The target is the crAss001_48 related protein from Aeromonas salmonicida.

Target sequence: MSDQHIERMRKEHAELCDRLSKLNAFITTDTFGNLAIDEQNRMKRQLVAMREYADMLEARLAAVEEFRAA

Starting binder sequence: MAERFLDLSRYAKTEQAKDIFRYIAERLRRSSYRNADEVREIMLEALGEFARENGISENHPDYLYVYWLQRLFYRIAQRYYRRQ

Here is the predicted structure of the unmutated complex.
């Protein structure tokens, strides 16, 4: 089947993880703490949503990737 | 196992994240393991060691990136050891 499709999904997951990591790090900064409280809450909820999406991509990747080549 | 794990580093954006992947891969190369849970334990122990030795908090983006990618690897290892 399509190794190209699997690779695109792997790249999408890696890019999401990069964004997740940066958002989580930003939330720990003074700049974040100076934002309006409603914006702080929205960004924390955004982080939760991104975590859920990453969980689903992980499950999809695991279902299509096999370790037989290792 | 180690080389497959190290392959995950190709999309990492920082040299520190790539260094962490290399550190974990080396630990896997010199370890014995019988199932996916043992692989995960080795990866997480190595990640924690690197972080402590380099002053990296668990909220640091490089730590978190590798943590997320080791979760993917753990799921792949679970399928390998379960044998479909």
């Amino acid at each position: 089947m399509s190794d190209q499709h699997i690779e695109r999904m792997r790249k999408e997951h890696a890019e999401l993880c990069d964004r997740l990591s940066k958002l989580n790090a930003f939330i720990t900064t003074d700049t974040f703490g100076n934002l309006a409280i409603d914006e702080q809450n929205r960004m924390k909820r955004q982080l939760v949503a991104m975590r859920e999406y990453a969980d689903m991509l992980e499950a999809r990747l695991a279902a299509v990737e096999e370790f037989r080549a290792a | 196992m180690a080389e497959r794990f190290l392959d995950l580093s190709r999309y990492a954006k920082t040299e520190q994240a790539k260094d962490i992947f290399r550190y974990i891969a080396e630990r896997l190369r010199r370890s014995s393991y019988r199932n996916a849970d043992e692989v995960r334990e080795i990866m997480l122990e190595a990640l924690g060691e690197f972080a402590r030795e380099n002053g990296i908090s668990e909220n640091h983006p490089d730590y978190l990136y590798v943590y997320w990618l080791q979760r993917l690897f753990y799921r792949i290892a679970q399928r390998y050891y379960r044998r479909q």

Every structure and outcome described here is a computational prediction, and none has been measured experimentally.

Round 1 makes the binder replacements R4->F, Y11->K and R79->F, and predicted affinity is far lower than for the starting design. Originally, R4 forms a salt bridge with target E65, Y11 hydrogen-bonds to target E7, and R79 hydrogen-bonds to the backbone of target A62 and A63. Phenylalanine cannot supply such polar bonds, but the variant has no reliable placement, and the loss cannot be assigned to one replacement. The starting design remains the baseline, the best design so far.

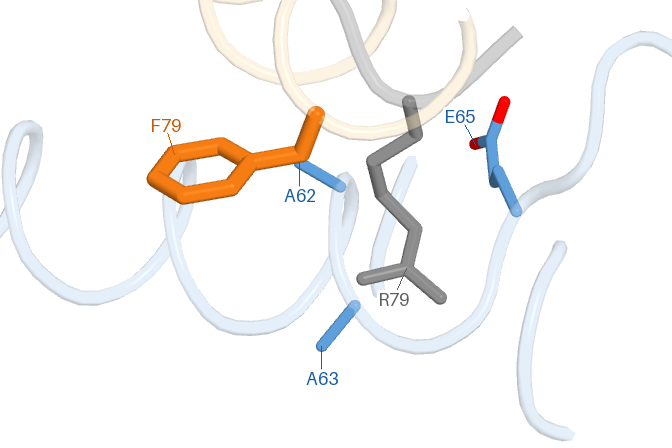
R79->F near target A62, A63 and E65, with the variant overlaid on the earlier pose, the old side chain gray, the new one orange and target residues blue. Here and below, any dashes link polar atoms that lie close in one sampled model; the text follows the consensus of the predictions, so the two can differ.

In round 2, the model suggests that L64->A, R71->Q and R79->K leave affinity lower than before. All three lie on binder helix 4. Alanine keeps leucine's contact with target S21 but not N24, glutamine gives up the salt bridges to target D55 and E58, and lysine retains the backbone hydrogen bonds without the packing. Lost packing and lost charge pairing may both contribute, and the set is dropped.

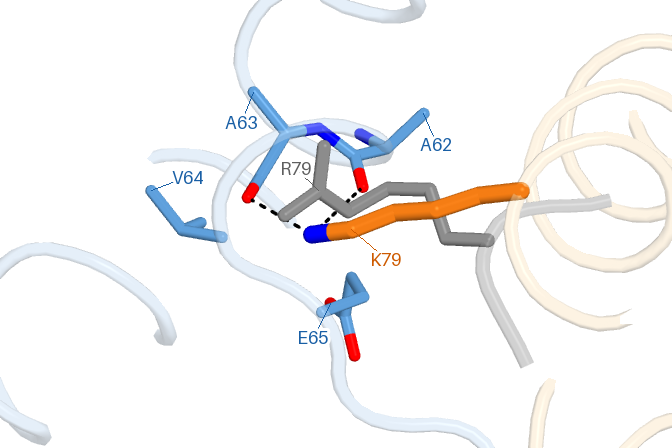
R79->K beside target A62, A63, V64 and E65.

For round 3, the predicted binding call for Y11->M is no change. Methionine in this binder loop still lies against target R10, K11 and A14, although the hydrogen bond to target E7 disappears. That bond therefore seems dispensable while the packing persists. The baseline keeps its tyrosine.

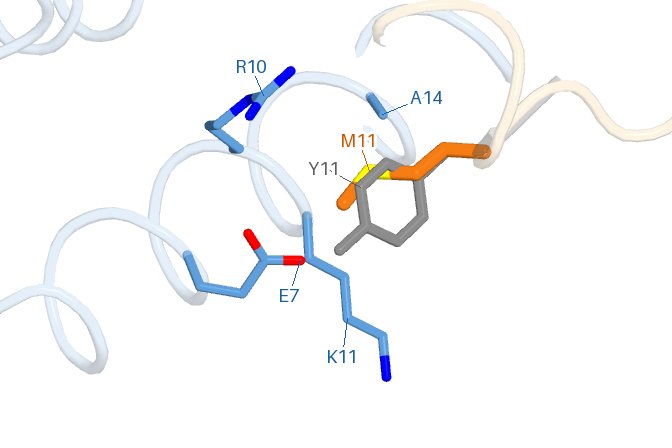
Y11->M with target E7, R10, K11 and A14.

The F73->L variant of round 4 has a modelled grip on the target that is tighter than before. Phenylalanine on helix 4 rests against target F67, whereas leucine makes no lasting target contact, and binder R4 also leaves F67. These lost contacts do not explain the gain. L73 enters the baseline.

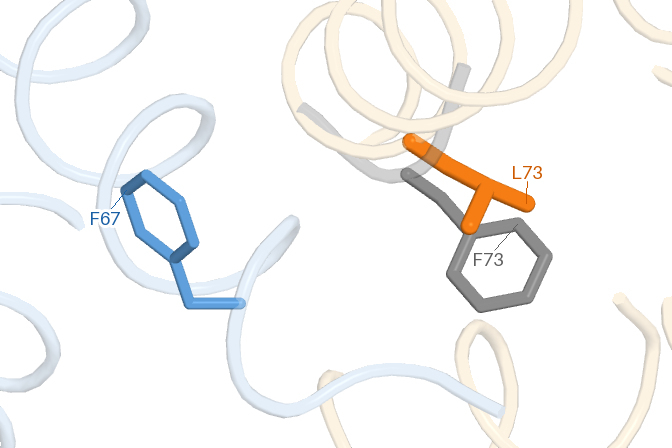
F73->L near target F67.

Round 5 combines L64->N, L72->Y and I76->V, giving far lower predicted affinity. In the baseline, L64 covers target S21, N24 and A25, L72 meets target H13, E58 and L61, and I76 meets target A62 and E65. Making these sites respectively polar, bulkier and smaller plausibly spoils the fit of helix 4, though the model finds no dependable arrangement to inspect. None is kept.

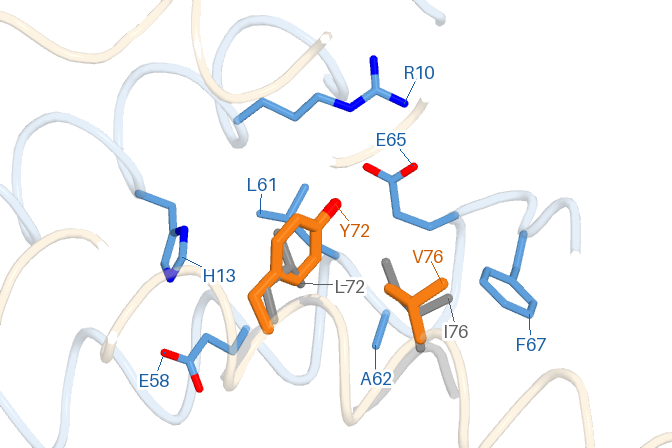
L72->Y and I76->V with target R10, H13, E58, L61, A62, E65 and F67.

In round 6, the model suggests that R82->L leaves affinity where it was. Neither side chain, near the end of helix 4, holds a target contact. Elsewhere, binder R4 loses both its salt bridge with target E65 and its unfavorable proximity to target R10, changes that may offset each other. The baseline stands.

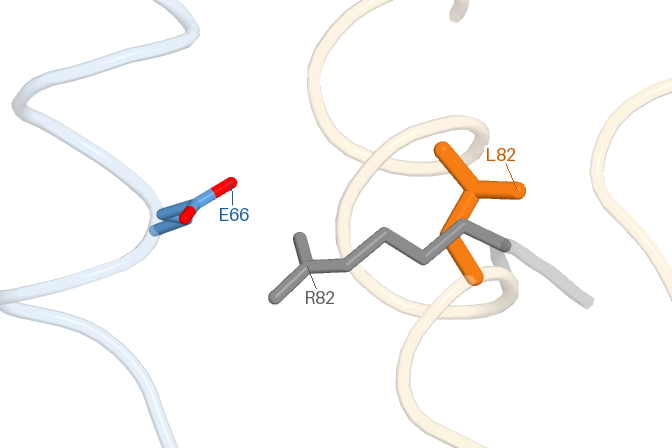
R82->L near target E66.

The computed binding call for R75->E in round 7 is a large loss. The baseline arginine, on helix 4, pairs with target D55 and lies across target E58 and A59. Glutamate would bring a negative charge to this acidic patch, so repulsion is a reasonable inference, although the variant's position is too uncertain to show it. Arginine is retained.

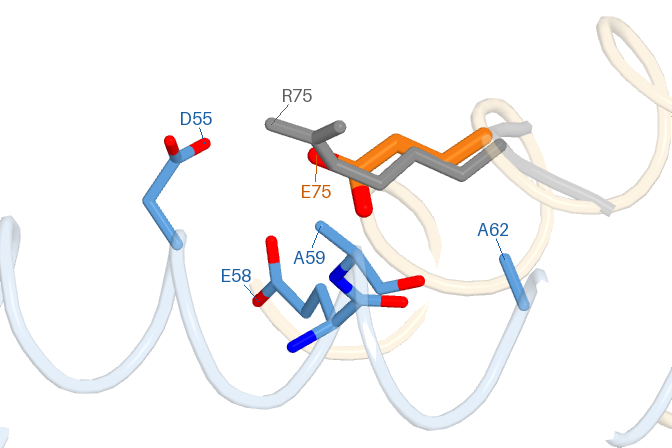
R75->E overlaid on the earlier pose, beside target D55, E58, A59 and A62.

In round 8, the R75->W variant's predicted grip is much looser than before, and it is discarded. Tryptophan touches only target A59, losing the salt bridge to D55 and the packing on E58. Since a neutral side chain also fares badly, repulsion cannot be the whole account of this position. The site appears to favor arginine's combination of flexible reach and positive charge.

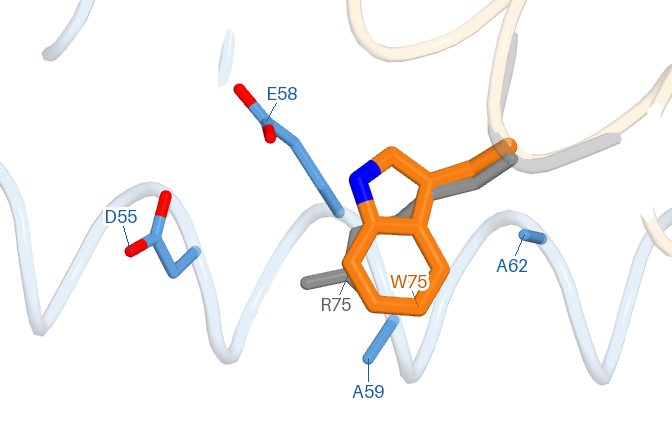
R75->W beside target D55, E58, A59 and A62.

Round 9 introduces L69->Y, and predicted affinity is higher. The baseline leucine on helix 4 reaches only target C17, while tyrosine spans both H13 and C17, probably because its ring covers more of the target helix. The gain comes despite the loss of salt bridges from binder D7 to target R10 and from binder R75 to target D55, so neither pairing seems essential. Y69 joins L73 in the baseline.

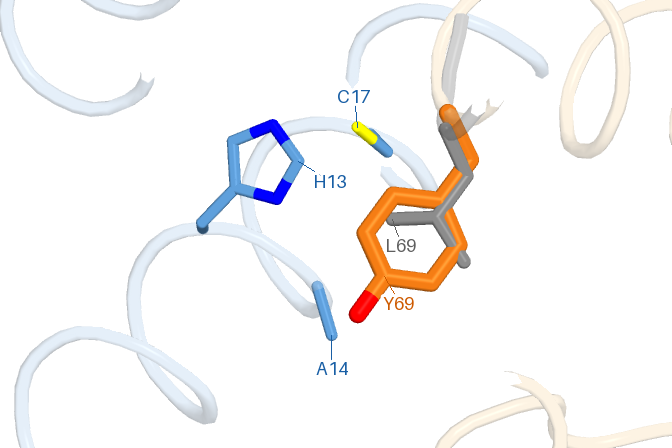
L69->Y against target H13, A14 and C17.

In round 10, the model suggests that L64->I leaves affinity lower than before. Both side chains meet target S21, N24 and A25, so the contact partners offer no explanation. Isoleucine branches closer to the backbone and may suit the helix or this surface less well. Leucine stays.

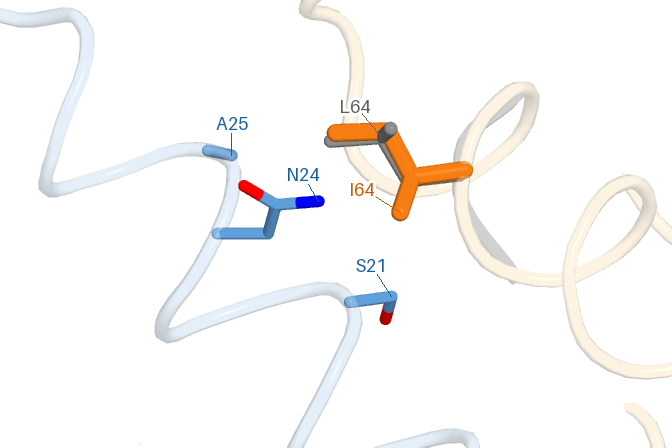
L64->I against target S21, N24 and A25.

For M1->L, I76->H and Y80->E in round 11, the predicted binding call is a large loss. All three original binder residues touch target F67, and none of their replacements does. The backbone hydrogen bond from position 1 to target R68 and the salt bridge from binder R4 to target E65 also go. New contacts, including a hydrogen bond from H76 to target E65, do not compensate. Loss of the nonpolar cluster around F67 is a plausible shared cause, and the baseline is unchanged.

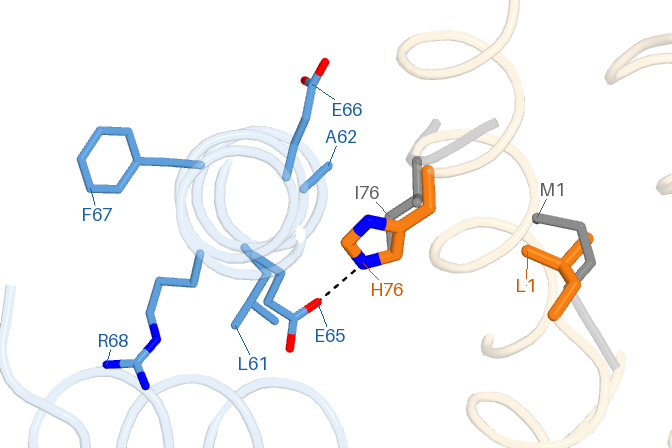
I76->H and M1->L with target L61, A62, E65, E66, F67 and R68.

The Y74->R variant of round 12 has a modelled grip no tighter or looser than before. Although position 74 belongs to helix 4, neither side chain engages the target. Binder R71 gains packing on target E58 without evident benefit, and the replacement is not adopted.

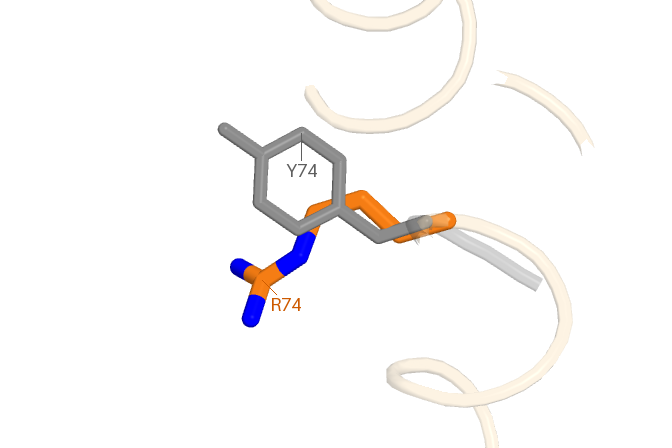
Y74->R, with no target residue close enough to be drawn.

Round 13 tests R82->A, for which predicted affinity is similar to the baseline's. Alanine, like arginine and leucine before it, makes no persistent target contact, which is consistent with a tolerant position. A new hydrogen bond from binder R4 to the backbone of target E66 brings no clear advantage, and R82 remains.

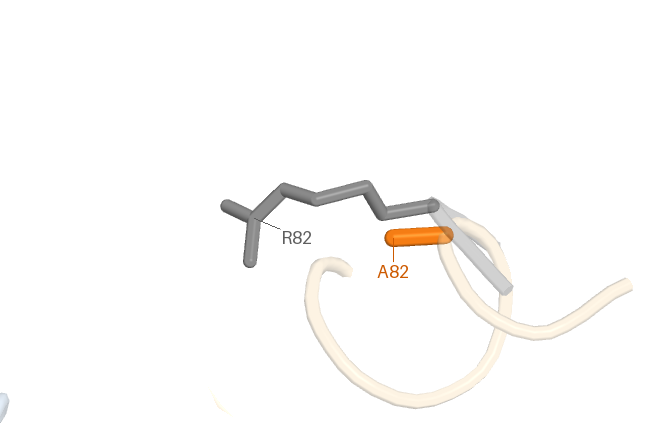
R82->A, with no target residue near enough to appear.

In round 14, the model suggests that N59->D, Y65->F and R71->Q leave affinity far lower than before. Local contacts change little: loop position 59 still meets target T28, position 65 still meets target C17 and D18, and position 71 remains marginal. However, binder W68 loses target C17 and L20, and binder R75 loses target A59. Helix 4 may sit less snugly, but no single replacement can be blamed, and all are dropped.

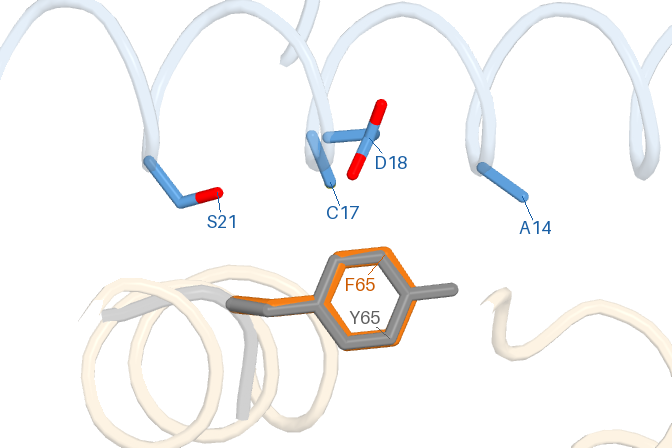
Y65->F with target A14, C17, D18 and S21.

The computed binding call for Y65->V in round 15 is a large loss. Valine keeps target C17 but no longer reaches D18, and binder L64 loses target A25. A backbone hydrogen bond to target S21 and new packing there by binder P61 do not make up for this. Valine's small size and poor helix propensity may both matter, and the baseline keeps Y65.

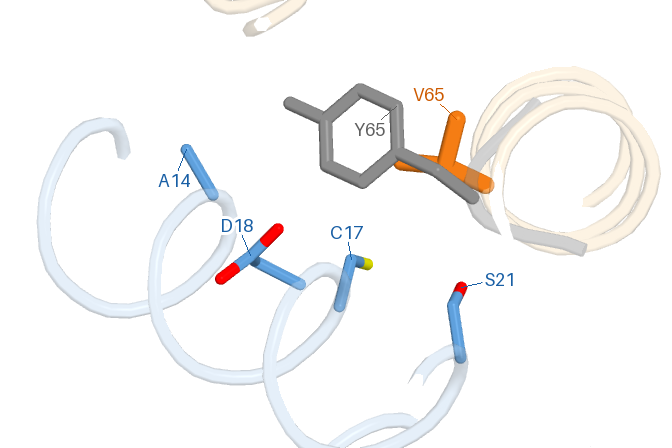
Y65->V with target A14, C17, D18 and S21.

With W68->I, R75->H and I76->F in round 16, the predicted grip is much looser than before. Isoleucine keeps target C17 and L20 but exchanges R51 for S21, histidine loses target A59, and phenylalanine retains only target E65, leaving A62 and F67. Binder K13 also leaves target D18. Packing thus thins at several points, which may jointly explain the result. The set is not carried forward.

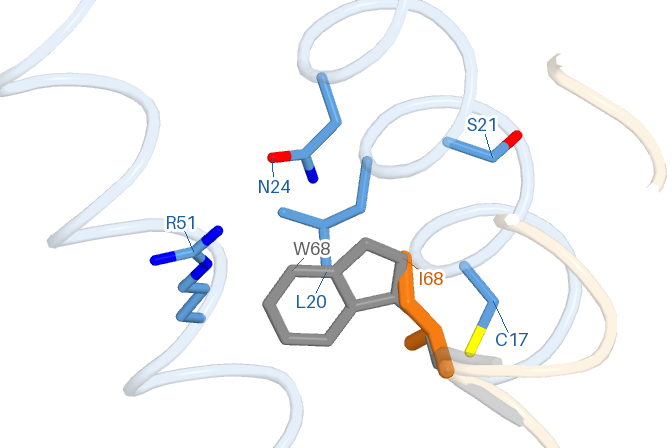
W68->I with target C17, L20, S21, N24 and R51.

Round 17 combines K13->Q, Y65->V and R75->K, and predicted affinity is far lower. Glutamine in the binder loop only grazes target D18, valine again loses D18, and lysine keeps target E58 but not A59. Binder D7 regains its salt bridge with target R10. Because Y65->V produces a large predicted loss alone, this round cannot show whether lysine could stand in for R75. The baseline holds.

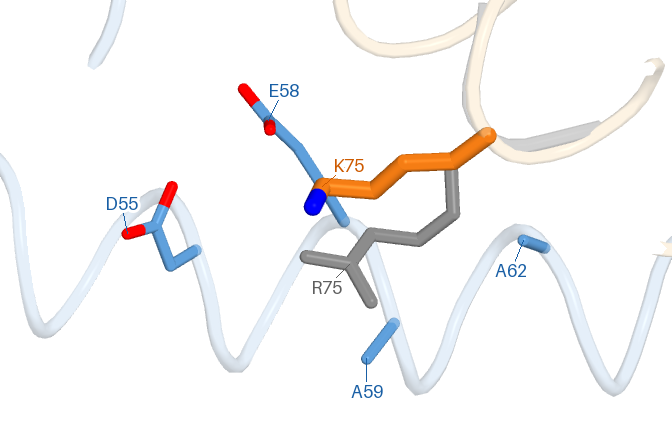
R75->K beside target D55, E58, A59 and A62.

In round 18, the model suggests that Y69->P leaves affinity far lower than before. Proline touches target C17 but not H13, while binder L72 picks up target A62. Beyond removing the aromatic surface, proline lacks the backbone amide hydrogen needed within a helix and probably distorts helix 4. Tyrosine is kept.

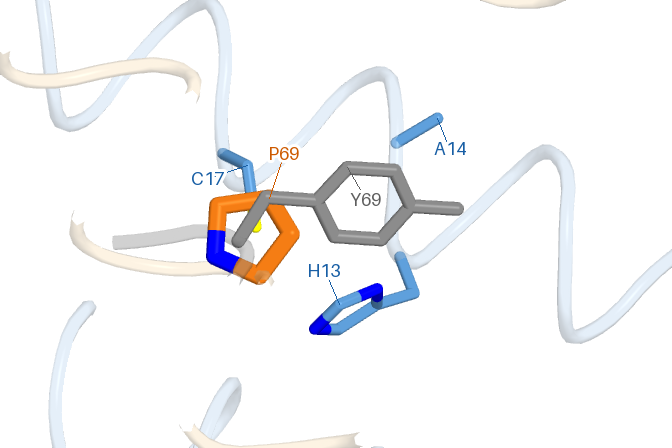
Y69->P against target H13, A14 and C17.

For D7->E, R40->Y and L73->F in round 19, the predicted binding call is a gain, and all three enter the baseline. Positions 7 and 40, on binder helices 1 and 3, have no stable target contact before or after. F73 restores the packing on target F67, while binder W68 loses target C17. The renewed aromatic contact is an appealing explanation, yet removing it improved the prediction in round 4. Its value may depend on the surrounding sequence, or the other replacements may act indirectly.

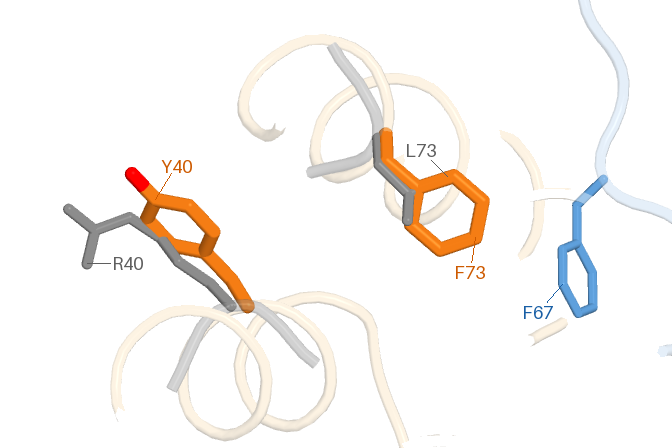
L73->F and R40->Y, with target F67.

The round 19 design is the best overall, with a confidently modelled interface and a far better predicted affinity than the starting design. Since position 73 has reverted, it differs only by D7->E, R40->Y and L69->Y.

Final binder sequence: MAERFLELSRYAKTEQAKDIFRYIAERLRRSSYRNADEVYEIMLEALGEFARENGISENHPDYLYVYWYQRLFYRIAQRYYRRQ

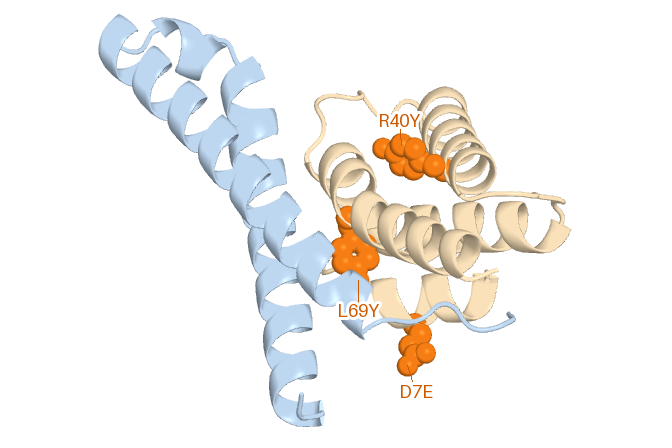
The final complex, with the target pale blue, the binder pale orange and side chains that differ from the start shown as orange spheres.

Against this target, the predictions favor an intact helix 4 bearing large, well-fitted side chains. The clearest preferences are for leucine at binder position 64 against target S21, N24 and A25, tyrosine at 65 over target C17 and D18, tyrosine at 69 over target H13, A14 and C17, and arginine at 75 beside acidic target E58. Binder W68, L72, I76 and R79 extend this face, and M1 and Y80 join I76 around target F67, although these residues are tested only in combinations. Position 73 accepts leucine or phenylalanine, and the replacements tried at 11, 74 and 82 matter little. The predictions disfavor isoleucine at 64, valine at 65, proline at 69, glutamate or tryptophan at 75, and stripping the nonpolar cluster from target F67. Overall, they reward sustained packing along the target helices more consistently than any individual salt bridge or hydrogen bond.